# Substitutions in a minibinder against a thioesterase domain-containing protein

The target was a thioesterase domain-containing protein.

Target sequence: MTAENIPPGFERHFRTSPMTDPWEPVYSKTTPQAVIIGLRLAKPHTNSRGIVHGGLITTLADNAMGLSCAAQMSEPQRLVTVNLGIDFLGSANIGQWLAVETSFVKLGGSICFAQCLVTADGTPCARANGTFKVLRPKTDSAAPVTSH

Starting binder sequence: DDDEDEDDFTLVKSTVEAPDGTVKEVALAGDVTKADAPATLKKTVTVGGKTVTLSAKVDMASSIDDVTAELSYDDDDVKVKDPSLTGAIVDNGN

Co-folded model of the target and the binder:
Amino acid sequence: MTAENIPPGFERHFRTSPMTDPWEPVYSKTTPQAVIIGLRLAKPHTNSRGIVHGGLITTLADNAMGLSCAAQMSEPQRLVTVNLGIDFLGSANIGQWLAVETSFVKLGGSICFAQCLVTADGTPCARANGTFKVLRPKTDSAAPVTSH
Amino acid sequence: DDDEDEDDFTLVKSTVEAPDGTVKEVALAGDVTKADAPATLKKTVTVGGKTVTLSAKVDMASSIDDVTAELSYDDDDVKVKDPSLTGAIVDNGN
Repeated sequence: MTAENIPPGFERHFRTSPMTDPWEPVYSKTTPQAVIIGLRLAKPHTNSRGIVHGGLITTLADNAMGLSCAAQMSEPQRLVTVNLGIDFLGSANIGQWLAVETSFVKLGGSICFAQCLVTADGTPCARANGTFKVLRPKTDSAAPVTSH
Repeated sequence: DDDEDEDDFTLVKSTVEAPDGTVKEVALAGDVTKADAPATLKKTVTVGGKTVTLSAKVDMASSIDDVTAELSYDDDDVKVKDPSLTGAIVDNGN
């Protein structure tokens, strides 16, 4: 794994899971508004025909949209995926940089909506929509920042 | 049960202002589980030619609802403004 092949602003993604472990290294670029997931496409990301697996793209879109909804919230919340739709627009291939960019978030009281565009070297290969249910906690906290 | 800890998403946001007036919004993100708290999130940014490393020490006292963060930075001439803390348990790994 080498950081030299990584577009500016991407760091190793802060979340791991058993499902995505075989896909490591996975990267993300976190902004105040979104979590963009990025991946240098390689053999472990492909189906039996050597093209990038649609299930991988779907999983990353779900993760990116959920995290991006959370990034725009003003207080801690639990989010659960209720609906996920994806349209595959083109192929993605080994060697390309896959970017999963949430382009739209609408925070409702109980339901959040998101849309993302998936690109391979900047060319759209999928688009997705997600709906997330907000499970409100009984108490919320926000911490002040202190400098030393 | 080995799955007591949930994956928690924690986001510490701030605005960094360089002496030349250049401003950049910065976010530090990470999973901070109850079992792994306290944890430190770090990010290095460049603002107006200054390289700044921000560190957020995130602690979770009893639940996701009781999350605190302490933001520090290796300051020479920058200003760190408008700090805020958000977080979520994002359970979308169905």

All structures and binding effects were computed, not measured, and may be mistaken.

## Ala29Phe and Asp65Ile

Binder Ala29 lay in strand 2 and Asp65 in a loop, with unknown contacts because the starting design had no reliable placement on the target. The mutant scored below the start. It too lacked a dependable pose, leaving the cause open.

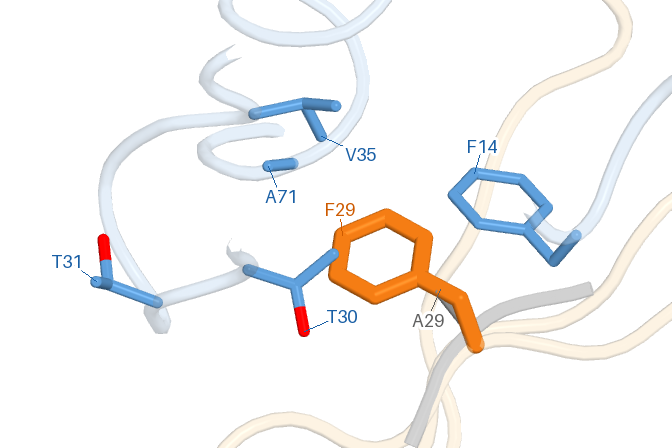
Ala29Phe (old side chain gray, new orange) with target Phe14, Thr30, Thr31, Val35 and Ala71 (blue). Dashes in these pictures mark polar contacts in a single prediction; the text follows the consensus of the predictions, so the two can differ.

## Gly30Leu

Leucine replaced binder Gly30 in strand 2, whose contacts were likewise unknown. Predicted binding was reduced. The pose stayed uncertain, although leucine may have restricted a backbone that needed glycine's freedom.

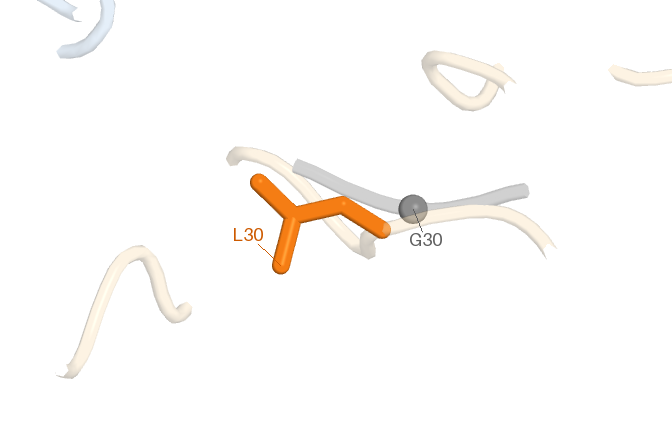
Gly30Leu, with the old binder overlaid on the new pose and no target residue near enough to draw.

## Phe9Trp and Asp31His

These substitutions enlarged a ring in binder strand 1 and removed a negative charge from strand 2, at positions without assignable partners. The mutant underperformed in silico. No trustworthy interface emerged to explain why.

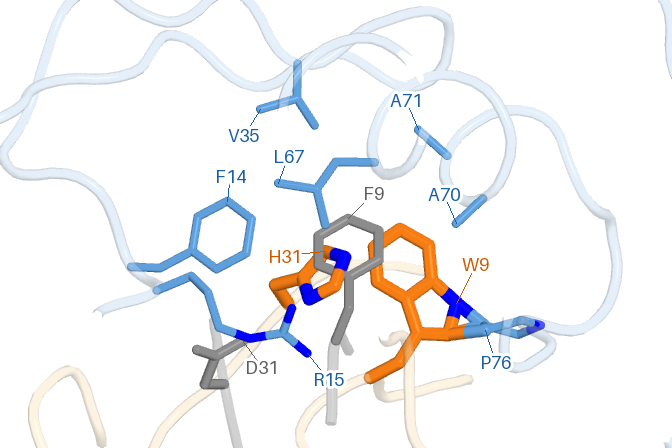
Phe9Trp and Asp31His with target Phe14, Arg15, Val35 and Leu67.

## Lys43Ser and Asp91Leu

Binder Lys43 in strand 3 and Asp91 in a loop, both with undetermined contacts, became uncharged. Predicted binding was essentially unchanged. Placement remained doubtful, and the start was kept.

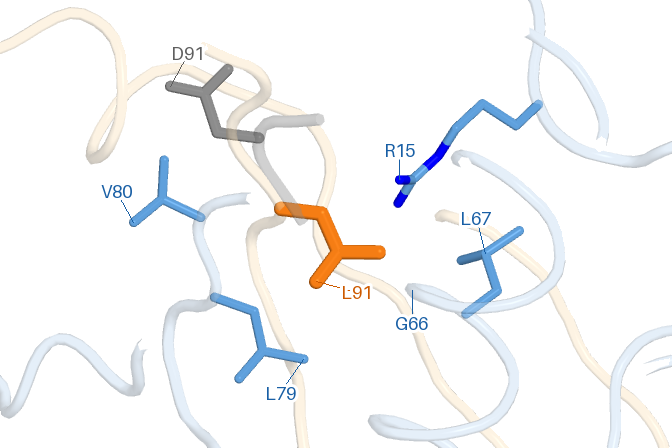
Asp91Leu with target Arg15, Leu67, Leu79 and Val80.

## Asp8Tyr

Tyrosine replaced binder Asp8, a strand 1 residue with no established partners. A large predicted gain made this mutant the current lead. The binder now had a credible pose, yet Tyr8 only grazed target Pro76. That contact hardly explained the gain; tyrosine may have favored the strand conformation or eased repulsion within the binder's acidic N-terminus.

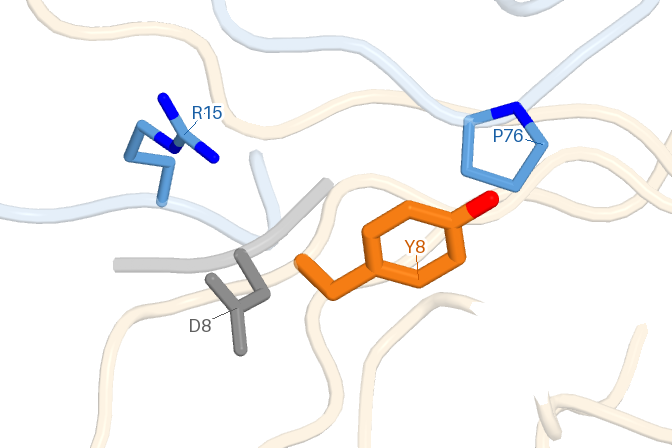
Asp8Tyr with target Arg15 and Pro76.

## Asp7Pro and Gly87Ala

Binder loop residue Asp7 brushed target Arg15, while Gly87 in strand 7 lightly touched target Ala70, Glu75, Pro76 and Gln77. The mutant outperformed the current lead in silico, and both substitutions were carried forward.

The new residues still made only marginal contacts. Elsewhere, binder Thr86 shifted its packing from target Ala71 to Met73, binder Ala88 stopped packing against target Ala70, and the binder's Gly93 backbone gained a hydrogen bond to target Asp62. Either substitution could have helped by stiffening the backbone.

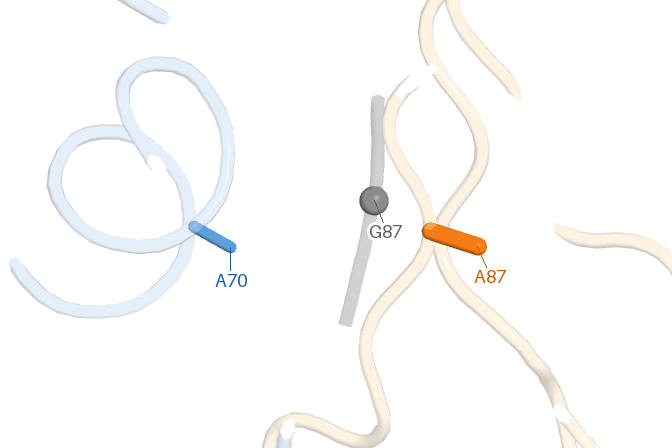
Gly87Ala with target Ala70.

## Pro7Gln and Gly93Lys

In the binder's loops, Pro7 skimmed target Arg15 and Gly93 hydrogen-bonded through its backbone to target Asp62. The mutant scored level with the current lead and was set aside. Gln7 and Lys93 preserved those contacts, Lys93 rested against target Thr81, and binder Asn94 engaged target Thr59 and Asp62. The added contacts brought no net predicted benefit.

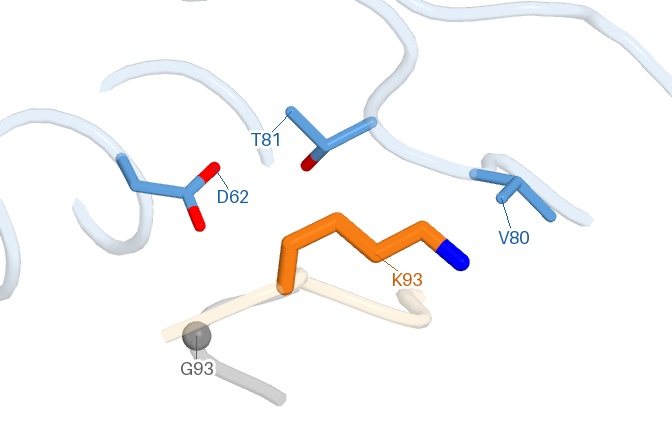
Gly93Lys with target Asp62, Val80 and Thr81.

## Ala27Ser and Asp65Ser

Binder Ala27 in strand 2 sat against target Thr31 and Pro32. Binder Asp65 formed a salt bridge with target Arg136 but lay near the like-charged target Asp140. Predicted binding barely moved, and neither serine was kept. Ser27 contacted target Thr30 and Thr31, while Ser65 gave up both an attraction and a repulsion, which may have cancelled.

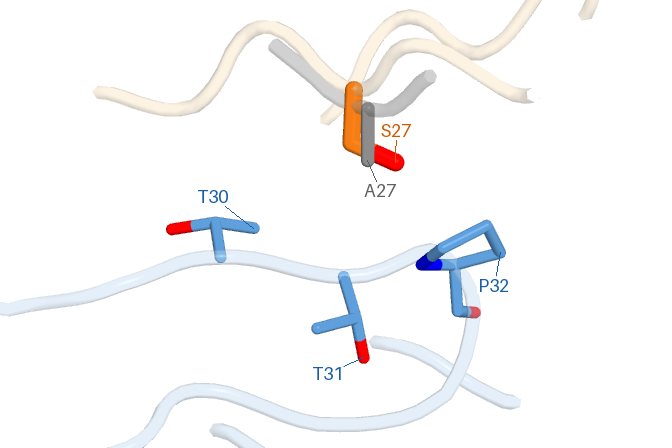
Ala27Ser with target Thr30, Thr31 and Pro32.

## Phe9Trp and Leu11Phe

In binder strand 1, Phe9 nestled among target Phe14, Val35, Leu67, Ala70 and Ala71, and Leu11 also met Ala71. Enlarging both caused a large predicted loss.

Trp9 retained most of its neighbors and hydrogen-bonded to the target Leu67 backbone, while Phe11 extended to target Thr30 and Pro32. However, hydrogen bonds from binder Lys13 to target Ala71 and from binder Gly93 to target Asp62 disappeared. The bulkier rings probably disturbed the surrounding fit, though their effects were not separated.

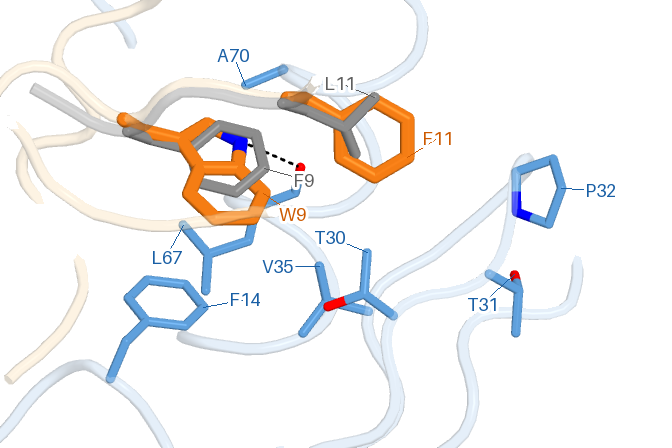
Phe9Trp and Leu11Phe with target Phe14, Thr30, Pro32, Val35 and Leu67.

## Ala88Asn

Binder Ala88 in strand 7 made glancing contact with target Ala70 and Gln77. Asparagine left predicted binding about the same and was not adopted. It hydrogen-bonded to the backbones of both residues, but binder Thr86 lost its hold on target Met73, suggesting an even trade.

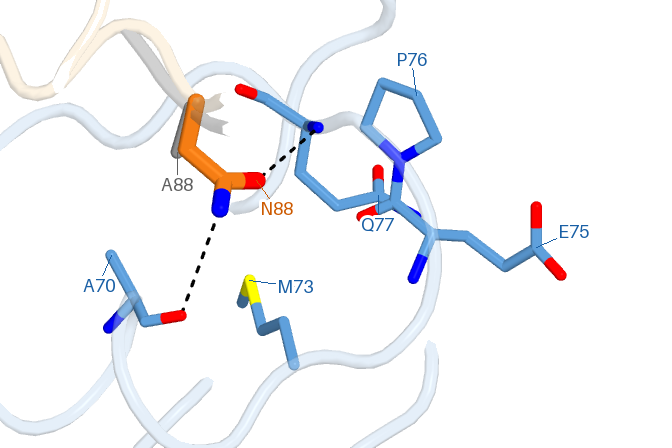
Ala88Asn with target Ala70, Met73 and Gln77.

## Phe9Asn and Ile89Val

Binder Phe9 occupied the target's hydrophobic patch, while Ile89 in strand 7 paired backbones with target Gln77 and Leu79 and leaned on target Arg78. The mutant scored far below the current lead. Val89 maintained those interactions, whereas Asn9 packed against only target Leu67. Exchanging a nonpolar ring for a small amide was therefore the likelier cause, though it was not tested alone.

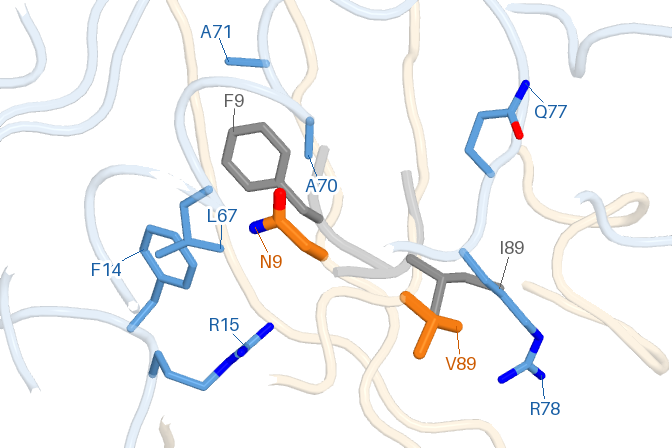
Phe9Asn and Ile89Val with target Phe14, Leu67, Gln77 and Arg78.

## Lys24Glu and Glu25Leu

In binder strand 2, Lys24 had no persistent partner and Glu25 lay against target Pro32. There was no clear predicted gain or loss, so the current lead stood. Leu25 also met Pro32, suggesting that this contact needed no charge. Binder Asp91 and Gly93 lost backbone hydrogen bonds without evident net cost.

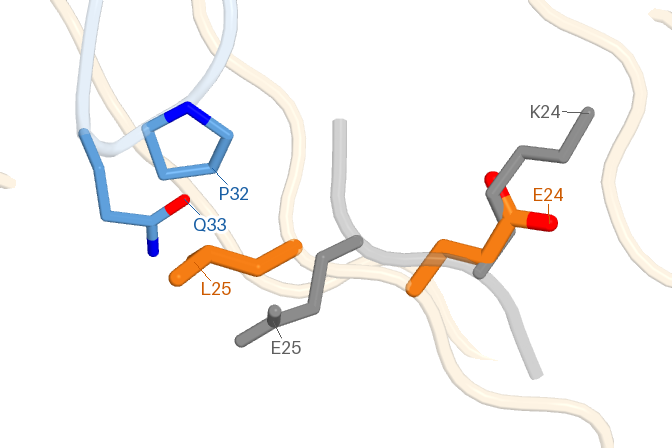
Lys24Glu and Glu25Leu with target Pro32 and Gln33.

## Asn92Arg

Binder loop residue Asn92 packed against target Asp62 and Asn63, hydrogen-bonding to Asn63 and the Asp62 backbone. Arginine was predicted to impair binding. It merely brushed target Asp62, Val80 and Thr81, and binder Gly93 lost its bond to Asp62. The long side chain probably could not fit closely against this target helix.

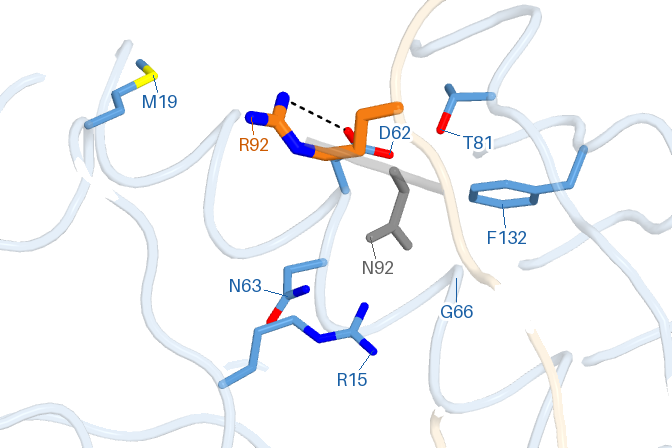
Asn92Arg with target Asp62, Asn63, Thr81 and Phe132.

## Leu11Met and Asn92Ser

Binder Leu11 contacted target Ala71, and binder Asn92 engaged target Asp62 and Asn63. Predicted binding was improved, and this mutant became the current lead.

Met11 stayed against target Ala71. Ser92 hydrogen-bonded to the target Asp62 backbone, bonded through its own backbone to target Asn63, and added packing against target Phe132, although some contacts elsewhere were lost. Compact serine or flexible methionine may have fitted more easily, but neither was tested separately.

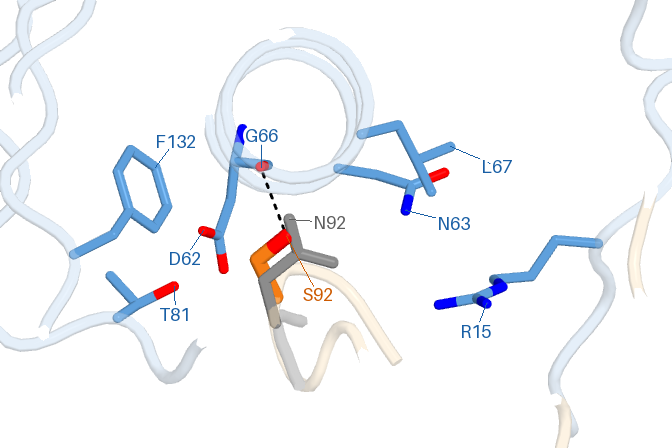
Asn92Ser with target Asp62, Asn63 and Phe132.

## Ser84Gly and Ile89Arg

In binder strand 7, Ser84 had no lasting target contact, while Ile89 lay against target Arg78. The pair produced a predicted loss. Arg89 kept the backbone pairing but brought positive charge beside Arg78, and binder Ser92 lost its hydrogen bonds to the target. Repulsion was a plausible cause, as was loosening of the strand by glycine.

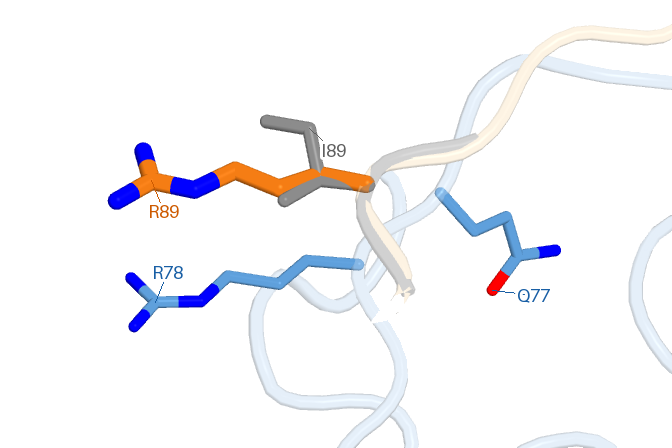
Ile89Arg with target Gln77 and Arg78.

## Lys43His and Leu71Asn

Binder Lys43 hydrogen-bonded to the target Thr30 backbone, whereas binder Leu71 in strand 5 made no consistent target contact. Predicted binding fell sharply. The mutant could not be placed reliably. Histidine may have been too short to keep the bond, or asparagine may have disrupted the binder's own hydrophobic packing.

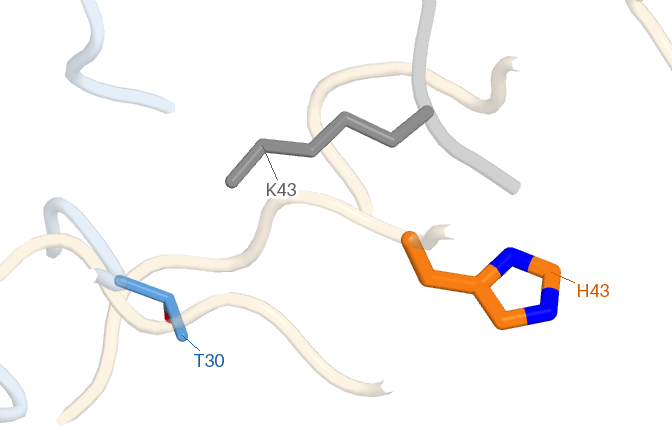
Lys43His, overlaid on the earlier design's pose, with target Thr30.

## Glu6Asn and Gly93Ala

Binder loop residue Glu6 formed a salt bridge with target Arg78, and binder Gly93 bonded to target Asp62. The mutant scored about even with the current lead and was not retained. Both interactions vanished, along with several contacts of binder Ser92, so the contacts did not explain the neutral result.

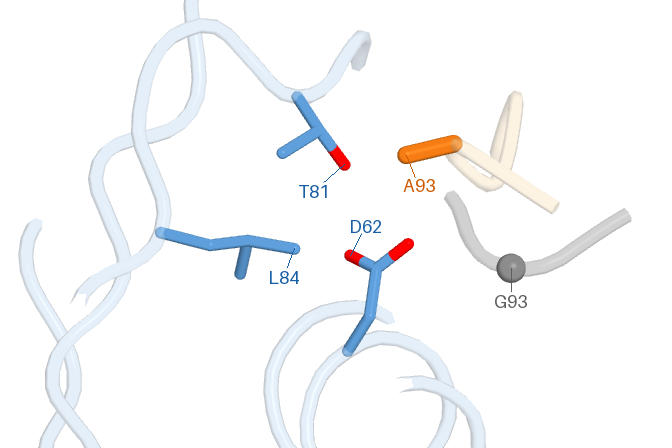
Gly93Ala with target Asp62, Thr81 and Leu84, the old binder overlaid on the new pose.

## Gly30Pro

Binder Gly30 in strand 2 lightly touched target Phe14. Proline was predicted to impair binding severely. Pro30 had no stable target contact, though binder Met11 now reached target Thr30. Since leucine had also underperformed here, the position probably needed glycine's small size or backbone flexibility.

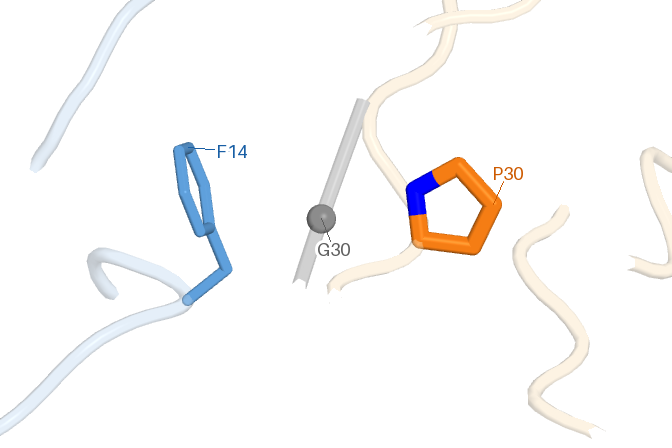
Gly30Pro with target Phe14.

## The final design and the target's preferences

The best design carried Asp7Pro, Asp8Tyr, Leu11Met, Gly87Ala and Asn92Ser. It scored far above the start and had a confidently predicted interface.

Final binder sequence: DDDEDEPYFTMVKSTVEAPDGTVKEVALAGDVTKADAPATLKKTVTVGGKTVTLSAKVDMASSIDDVTAELSYDDDDVKVKDPSLTAAIVDSGN

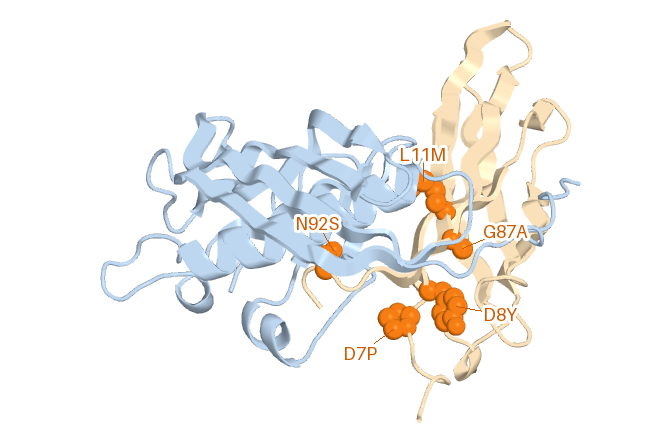
The final complex, with the target pale blue, the binder pale orange and side chains differing from the start as orange spheres.

The predictions favored a binder with Phe9 on the hydrophobic patch of target Phe14, Val35, Leu67, Ala70 and Ala71, and with the backbones of binder Ala87, Ile89 and Asp91 paired along target Gln77 and Leu79. A compact polar residue at binder position 92 suited target Asp62 and Asn63. Binder Tyr8 and Gly30 were preferred despite scant contact, perhaps for their effects on backbone shape.

The predictions disfavored arginine at binder position 92 and leucine or proline at 30. With less certainty, because the substitutions came in pairs, they argued against tryptophan or asparagine at 9, an aromatic ring at 11, positive charge at 89, and replacing binder Lys43 and Leu71 together.